# An antibody Fv against a bacterial DNA primase

The starting design is an antibody Fv set against a mostly charged patch of a Roseobacteraceae DNA primase, possibly a single domain of it.

Target: MTLTNLIDLLAEWLPDGRRIGREWVALNPTRADRSPGSFRINMDNCLWADFATDDKGGDAISLFAYLNGLQQGQAARALAQRLGVQA

Starting design: VH: EVQLVESGGGLVQPGGSLRLSCVASGLTFSGYTVSWVRQAPGKGLEWVSAILATGGSTYYSDSVKGRFTISRDSSMNTLYLQMDSLRVEDTAVYFCAREPEIEIPGVVIQGSEFLYWGQGTLVTVSS VL: QSVVTQPPSVSAAPGQKVTISCSGGSFDDEDVTASWYQQLPGTAPKLLIYDNNKRPSGIPDRFSGSKSGTSATLDITGLQTGDEADYYCGTFDDSLNADVFGGGTKLTVL

Predicted structure:
């Protein structure tokens, strides 16, 4: 996963989010989020956290799983298919 | 009342070490990027290091990379800068700073900003 | 050497306007934003402008900012003697993966 691919994915997955320095900052679409800035994704490595709920993860697979309510294996296969990589 | 208070500065010989602390009250470091910015006597501002909200990822200016280590203790609302292999060029007032709160949806803050600042602590590296 | 460049000094009389520029090729990118800081003698910096043209709470509207082309600008109108300070522009430089400041501009109110 390159940085260019991550920026494109974040813009697709979290279109209301914006880049702030080294982080993508967005409302968390998995909940009725009224606290902008609590859901953050590191644009270098896709470490992510929701500081209102303490949900967190370490990569794009875990983020995709979280946003779509998938288990990690399901998310890995779905993401690979979206990126044109053999699952 | 919002306060950031740096401490740990002092006089040290080249090659020595110091550990700076910054304690926040009235605001939290957890969930925010927190940074060290320094200013050599009579000179301008220079960014030194940052620790991000996400995963504790750390970043350093090229001038300090490999010698300085930023860290934080969320339970103590404290930011640290461990400075090893100090050089005369590291002589400066060291400030801690935290980014602003993110505005309501529809208002997007872009870029890195330093809204909250401490008063600074002086580090002098001299034989 | 700074990624962004400011004039070393500017001056004007009380009540007048000054403009402080901050030039850098990175500002050509619309996703790159400028911030401005005031540093009064013997004090910590204070954020005046973020996101090119926005003011934090408590900053009077006689301070304004803009960005166009490769340049960011801080305008100060209605100059007061209390505005004598050093002014720094700041930005995030994606190629260096680093926050950067201009060299600073000393404002003198004559």
């Amino acid at each position: 996963m390159t940085l260019t691919n991550l920026i494109d994915l974040l813009a697709e997955w979290l279109p209301d989010g914006r880049r702030i320095g080294r982080e993508w900052v967005a409302l968390n679409p998995t909940r009725a989020d009224r606290s902008p800035g609590s859901f953050r994704i590191n644009m270098d490595n896709c470490l992510w956290a929701d500081f209102a709920t303490d949900d967190k993860g370490g990569d794009a697979i875990s983020l995709f799983a979280y946003l779509n309510g998938l288990q990690q294996g399901q998310a890995a296969r779905a993401l690979a298919q979206r990126l044109g990589v053999q699952a | 009342e919002v306060q950031l208070v740096e401490s740990g500065g002092g006089l040290v010989q080249p090659g020595g070490s110091l550990r700076l602390s910054c304690v926040a009250s009235g605001l939290t470091f957890s969930g925010y990027t927190v940074s060290w910015v320094r200013q050599a006597p009579g000179k301008g501002l220079e960014w030194v290091s940052a620790i991000l909200a996400t995963g504790g990822s750390t970043y350093y200016s090229d001038s300090v990379k490999g010698r300085f280590t930023i860290s934080r203790d969320s339970s103590m609302n404290t930011l640290y800068l461990q400075m090893d292999s100090l050089r005369v060029e590291d002589t400066a007032v060291y400030f801690c700073a935290r980014e602003p709160e993110i505005e309501i949806p529809g208002v997007v803050i872009q870029g890195s900003e330093f809204l909250y600042w401490g008063q600074g602590t002086l580090v002098t590296v001299s034989s | 050497q700074s990624v962004v460049t400011q004039p070393p000094s500017v001056s004007a009389a009380p009540g007048q306007k000054v403009t402080i520029s901050c030039s850098g090729g990175s500002f050509d990118d619309e996703d790159v934003t400028a911030s401005w800081y005031q540093q009064l003698p013997g004090t910590a910096p204070k954020l005046l402008i973020y996101d090119n043209n926005k003011r934090p709470s408590g900053i009077p509207d006689r301070f304004s900012g803009s960005k166009s082309g490769t340049s960011a600008t801080l305008d100060i109108t209605g100059l007061q003697t209390g505005d004598e300070a050093d002014y720094y522009c700041g930005t995030f430089d994606d190629s260096l993966n680093a926050d950067v400041f201009g060299g600073g501009t000393k404002l003198t109110v004559l």

Numbering runs sequentially along each chain, not by an antibody scheme. Binder residues are marked VH or VL; unmarked residues belong to the target. All structures and binding effects here come from computation, not experiment.

CDR-H2 lies against Glu23, Arg40, Asn42 and Asp44, while CDR-H3 reaches Arg18, Ile20 and Val25 and forms a salt bridge with Arg40. CDR-L3 meets Arg19 and Arg22. The starting design is the first lead.

## The heavy-chain loops around Arg40

Candidate 1 makes two swaps, VH G31H and Q110V. VH Gly31 has a backbone hydrogen bond to Arg40, and VH Gln110 grazes Arg18 through Ile20. Predicted affinity is higher, making this the current lead. VH His31 rests against Phe51 in place of that bond, and VH Val110 only brushes Ile20. Ring packing may explain the gain, though neither swap is tested alone.

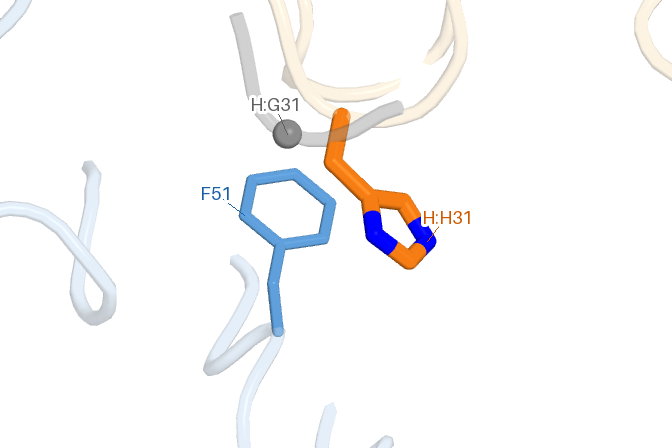
VH G31H beside target Phe51, with the old side chain gray, the new one orange and target residues blue. Throughout, dashed lines are the polar contacts of just the one model drawn; the text counts only contacts that most of the models share.

Candidate 2 combines VH L52R, G55V, E99G and I104M. The old residues lie, respectively, against Arg22 and Glu23, near Leu47, in a salt bridge with Arg40 (close to like-charged Glu23), and on Pro36. Predicted affinity is far lower, and no reliable pose emerges. Removing the salt bridge while placing a positive charge beside Arg22 is a plausible cause.

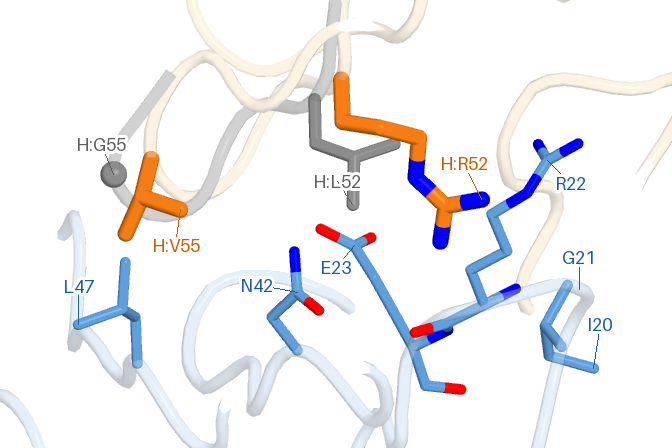
VH L52R and G55V with target Arg22, Glu23, Asn42 and Leu47.

Candidate 3 tries VH Y32Q, E99F and I104Q with VL F92M. VH Tyr32 skims Arg40, VH Glu99 pairs with it, VH Ile104 covers Pro36, and VL Phe92 lies on Gly21 and Arg22. Predicted affinity falls steeply, leaving the placement uncertain. Lost charge pairing and poorer nonpolar packing could both contribute.

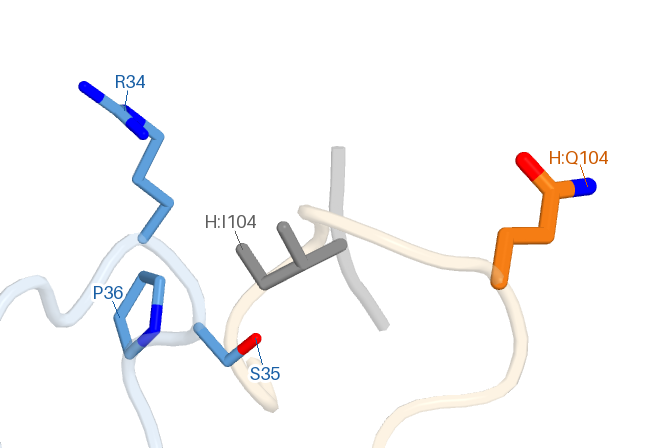
VH I104Q, overlaid on the earlier pose, with target Arg34, Ser35 and Pro36.

Candidate 4 carries VH H31E, T54F and S112M. VH His31 contacts Phe51, VH Thr54 hydrogen-bonds to Glu23 and leans on Arg40, and VH Ser112 grazes Ile20 and Gly21. Predicted affinity is much lower, with no dependable pose. Phenylalanine may be too bulky for the threonine's place.

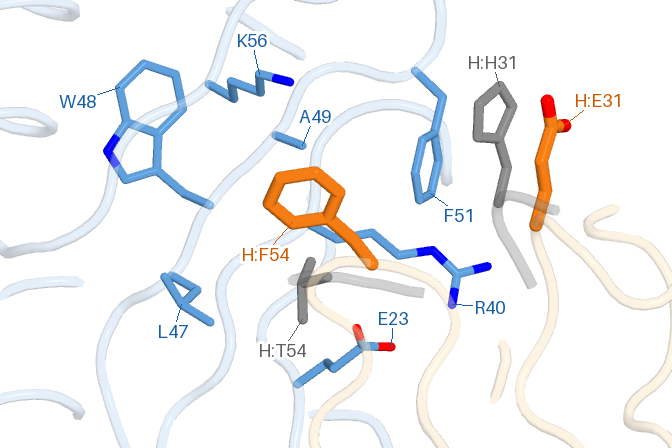
VH T54F and H31E with target Glu23, Arg40, Leu47 and Phe51.

## Where VH and VL meet around Arg22

Candidate 5 brings VH T33N and Y59V with VL D99L. VH Thr33 brushes Glu23, VH Tyr59 lies against Arg22 and hydrogen-bonds to Asn42 and Asp44, and VL Asp99 forms a salt bridge with Arg22. Predicted affinity drops sharply and the pose is unresolved. Valine and leucine cannot supply those polar interactions, which probably matters.

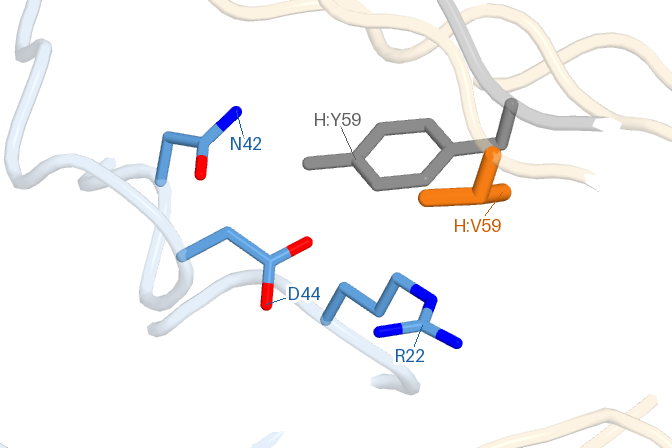
VH Y59V with target Arg22, Asn42 and Asp44.

In candidate 6, VH L52S and E99Q join VL F92L and D94L. VH Leu52 and VL Phe92 flank Arg22, while VH Glu99 and VL Asp94 pair with Arg40 and Arg19. The result is far lower predicted affinity and no trustworthy pose. Neutralizing acids that face arginines is a likely cost.

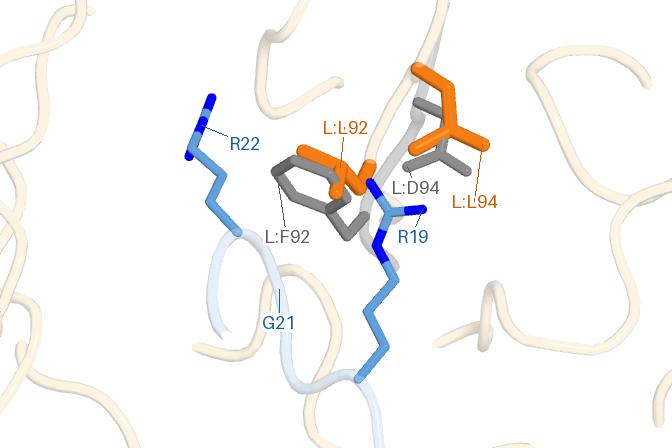
VL F92L and D94L with target Arg19, Gly21 and Arg22.

Candidate 7 tests VH Y32W, L52I and I102S with VL F92Y. VH Tyr32 lightly touches Arg40, VH Ile102 skims Pro36, Gly37 and Arg40, and the other two flank Arg22. Predicted affinity is lower. The pose is too uncertain to show why.

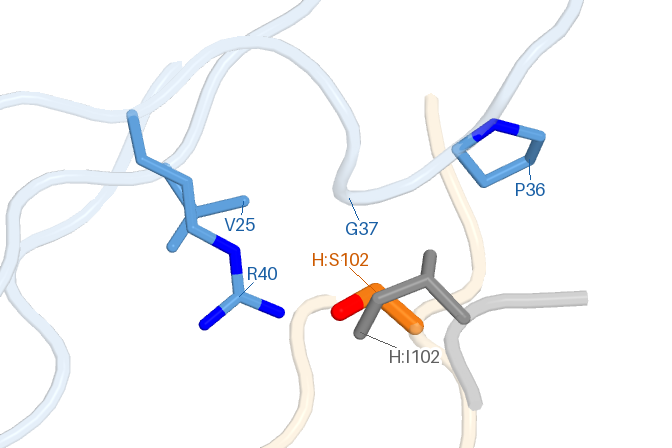
VH I102S with target Val25, Pro36, Gly37 and Arg40.

## CDR-H2 against the target's strands

Candidate 8 makes VH L52M, T54V and V107G. VH Leu52 contacts Arg22 and Glu23, VH Thr54 bonds to Glu23 and touches Arg40, and VH Val107 has no lasting contact. Predicted affinity comes out higher, and this becomes the current lead. VH Met52 keeps the same partners, VH Gly107 stays free, and VH Val54 nestles against Arg40, Leu47, Trp48 and Phe51, although VH Trp47 leaves Arg22. Valine is threonine's size without the hydroxyl, so it may better suit this partly nonpolar surface.

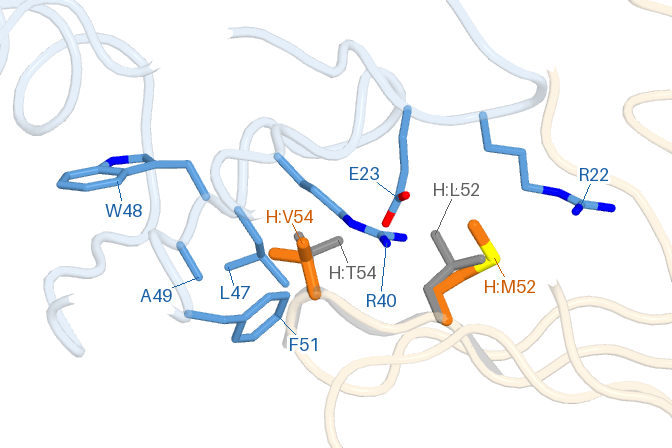
VH T54V and L52M with target Arg22, Glu23, Arg40, Leu47, Trp48 and Phe51.

Candidate 9 applies VH H31G, M52L and V54T, all starting residues, plus VH G107A. The swaps affect packing on Phe51, on Arg22 and Glu23, and around Leu47, plus a glycine without steady contact. Predicted affinity is lower. VH Gly31 and Thr54 regain hydrogen bonds to Arg40 and Glu23 but do not reach Phe51 or Trp48, and VH Ser57 and Tyr59 lose bonds to Asn45 and Asn42. Nonpolar packing appears worth more here than the restored bonds.

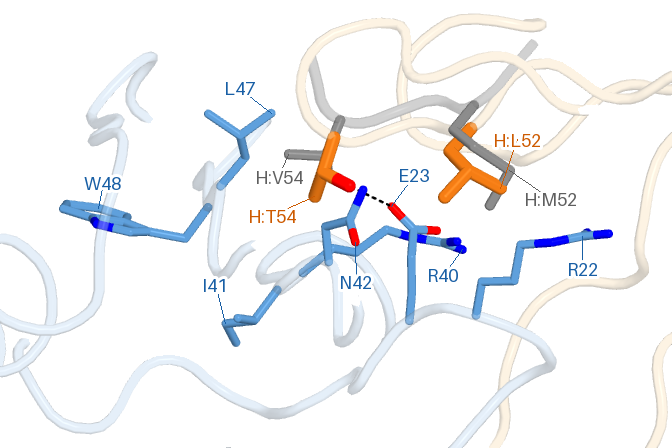
VH V54T and M52L with target Arg22, Glu23, Arg40, Leu47 and Trp48.

Candidate 10 pairs VH M52I with S57V. VH Met52 lies on Arg22 and Glu23, and VH Ser57 hydrogen-bonds to Asn42 and Asn45. Predicted affinity declines. VH Ile52 touches Glu23 and Asn42 but leaves Arg22, and VH Val57, lacking a hydroxyl, merely brushes the asparagines. Either loss could be responsible.

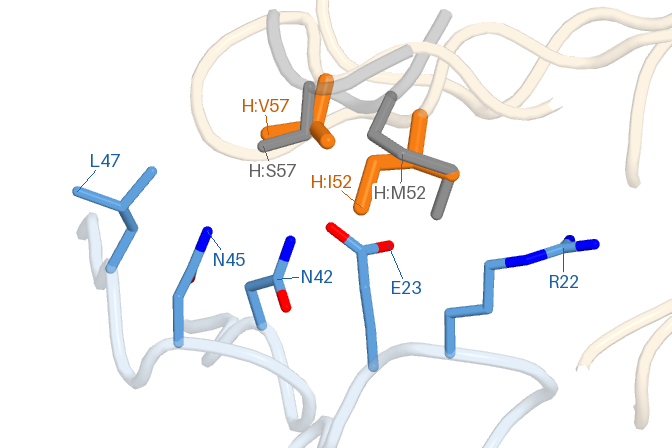
VH M52I and S57V with target Arg22, Glu23, Asn42 and Asn45.

Candidate 11 combines VH M52N, I102L and V110N with VL N97A. VH Met52 contacts Arg22 and Glu23, VH Ile102 bonds backbone to backbone with Gly37, VH Val110 grazes Arg18 and Ile20, and VL Asn97 hydrogen-bonds to Arg22 and Asp44. Predicted affinity is lower than the current lead's. VH Asn52 keeps its neighbors, and VH Leu102 trades its bond for packing on Ile20, Val25 and Gly37. VL Ala97 retains only the backbone bond to Arg22, and CDR-H2 loses bonds to Asn42 and Asn45, suggesting that a thinner polar network is the cost.

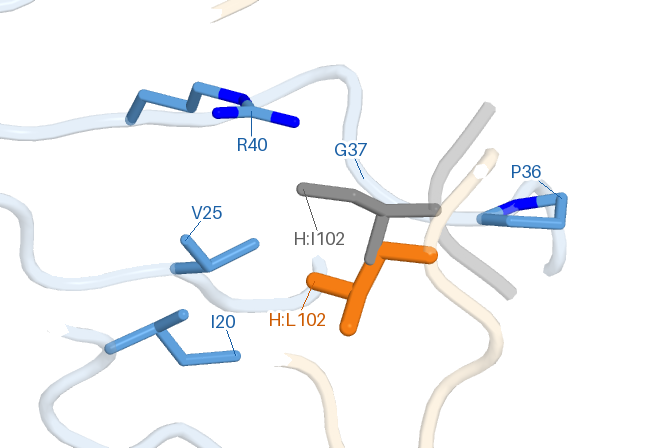
VH I102L with target Ile20, Val25 and Gly37.

Candidate 12 swaps VH S57Y and Y59Q, whose old side chains hydrogen-bond across Asn42, Asp44 and Asn45. Predicted affinity is far lower, without a credible pose. Both replacements can still form hydrogen bonds, so size and geometry probably matter too.

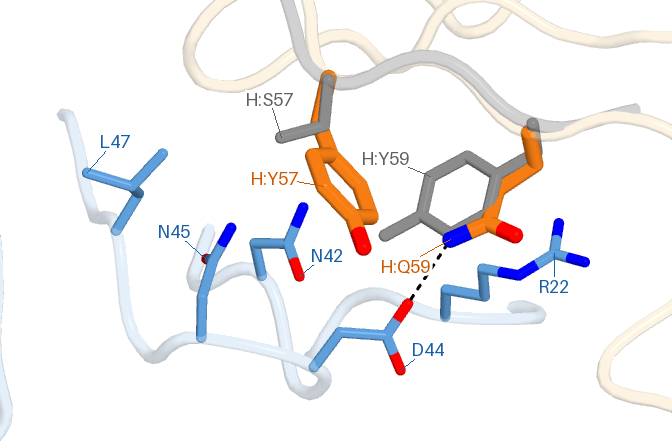
VH Y59Q and S57Y with target Arg22, Asn42, Asp44 and Asn45.

## Both chains along Arg18 to Glu23

Candidate 13 takes VH Y32L and M52L with VL F92Y and A98I. VH Tyr32 skims Arg40, VH Met52 and VL Phe92 press on Arg22, and VL Ala98 grazes it. Predicted affinity plunges and the placement is unclear. Earlier leads accommodate VH Leu52, so crowding by the larger VL residues is one possibility.

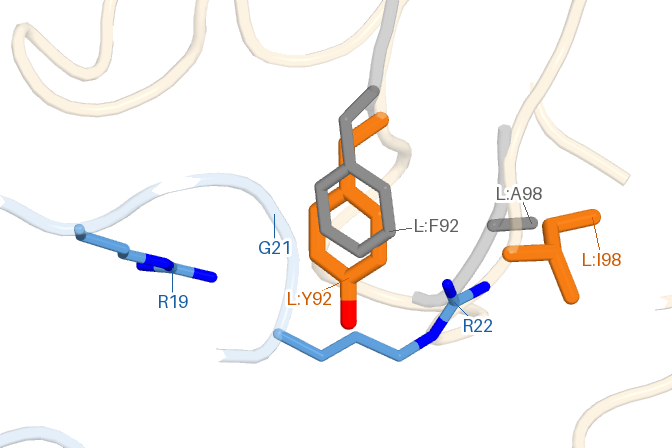
VL F92Y and A98I with target Arg19, Gly21 and Arg22.

Candidate 14 introduces VH A53P and VL D99Y. VH Ala53 sits against Arg40 and Phe51, and VL Asp99 now only brushes Arg22. Predicted affinity is much lower, and no pose is convincing. Proline may distort CDR-H2, or tyrosine may crowd Arg22.

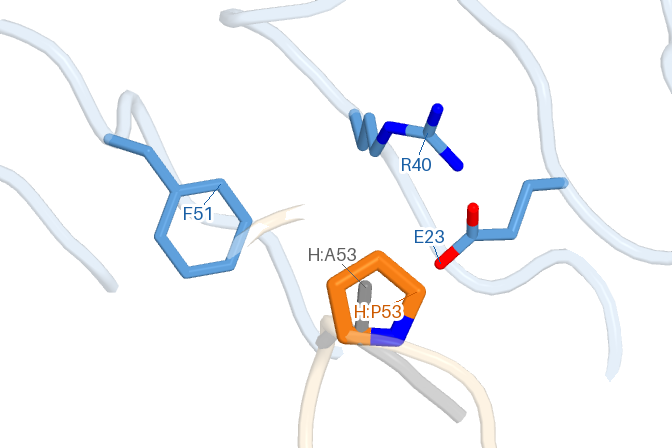
VH A53P with target Glu23, Arg40 and Phe51.

Candidate 15 enlarges two side chains through VH H31W and VL D31E, where the old residues rest on Phe51 and graze Arg19, respectively. Predicted affinity is lower. Yet VH Trp31 keeps Phe51 and adds a backbone bond to Arg40, while VL Glu31 still grazes Arg19. The contacts do not explain the decline.

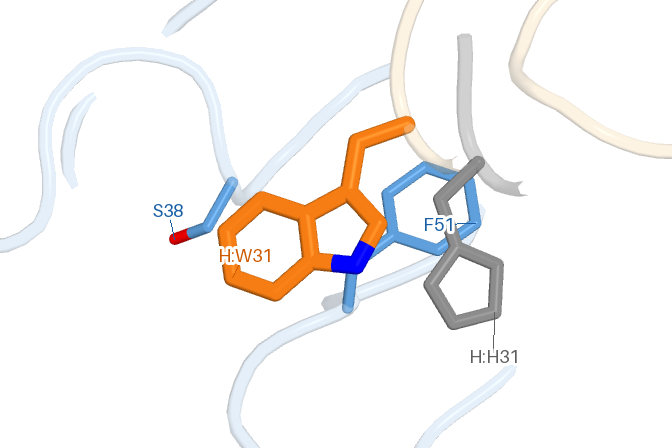
VH H31W with target Ser38 and Phe51.

Candidate 16 makes VH Y32H, S57T and I109V with VL D51E. VH Tyr32 skims Arg40, VH Ser57 bonds to Asn42 and Asn45, VH Ile109 has no stable contact, and VL Asp51 pairs with Arg18. Predicted affinity rises, giving a new lead. VH His32 still skims Arg40, VH Thr57 keeps the Asn45 bond, and VL Glu51 keeps the salt bridge. VH Val109 contacts Ile20 and bonds backbone to backbone with Arg19 and Gly21. VH Ala53 and Glu103 gain backbone bonds to Glu23 and Arg18, while VH Val54 leaves Phe51. Closer pairing of CDR-H3 with the target strand may drive the gain, but no swap is isolated.

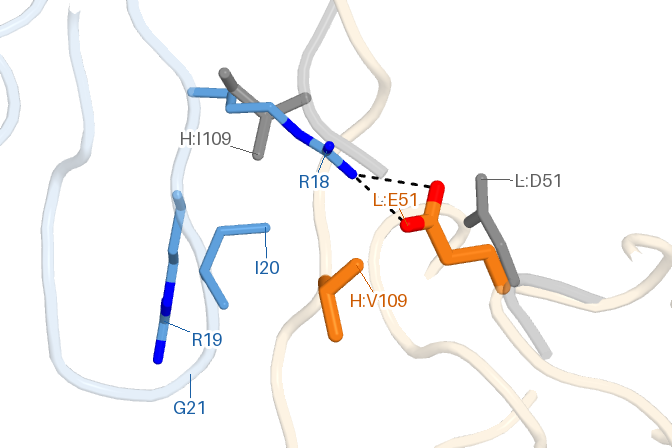
VH I109V and VL D51E, with the old binder overlaid on the new pose, beside target Arg18 through Gly21.

## The assembled interface

Candidate 16 is the best design overall, carrying the swaps from candidates 1 and 8 along with its own. Its predicted affinity is far higher than the starting design's, and confidence in the modelled interface is moderate.

Final design: VH: EVQLVESGGGLVQPGGSLRLSCVASGLTFSHHTVSWVRQAPGKGLEWVSAIMAVGGTTYYSDSVKGRFTISRDSSMNTLYLQMDSLRVEDTAVYFCAREPEIEIPGGVVVGSEFLYWGQGTLVTVSS VL: QSVVTQPPSVSAAPGQKVTISCSGGSFDDEDVTASWYQQLPGTAPKLLIYENNKRPSGIPDRFSGSKSGTSATLDITGLQTGDEADYYCGTFDDSLNADVFGGGTKLTVL

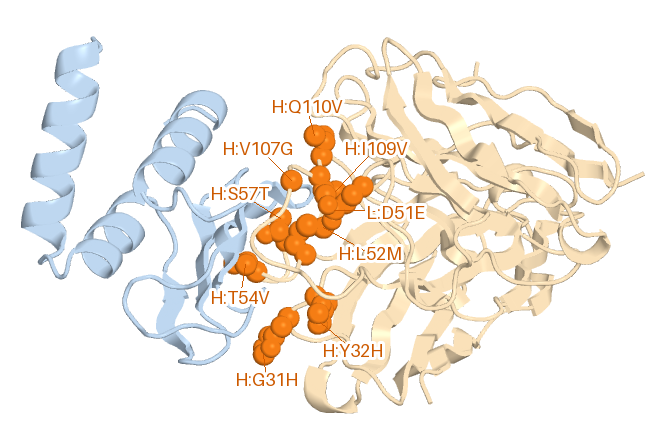
The final complex, with the target pale blue, the binder pale orange and side chains changed from the start as orange spheres.

Because swaps come in groups, single-position preferences are inferences. The predictions favor acids at VH 99 and VL 51, facing Arg40 and Arg18, and a pocket for Arg22 built from VH Met52, VH Tyr59, VL Phe92 and VL Asn97. They favor compact, nonpolar VH Ala53 and Val54 toward Arg40 and its hydrophobic neighbors, histidine at VH 31 against Phe51, and a small hydroxyl side chain at VH 57 near Asn45. In CDR-H3, they favor aliphatic residues at VH 102, 104 and 109 over Ile20, Val25 and Pro36, with the backbone bonding along Arg18 to Gly21.

The predictions argue against removing acids that face arginines, replacing VH Tyr59 or VL Phe92, and introducing bulky rings or proline into CDR-H2.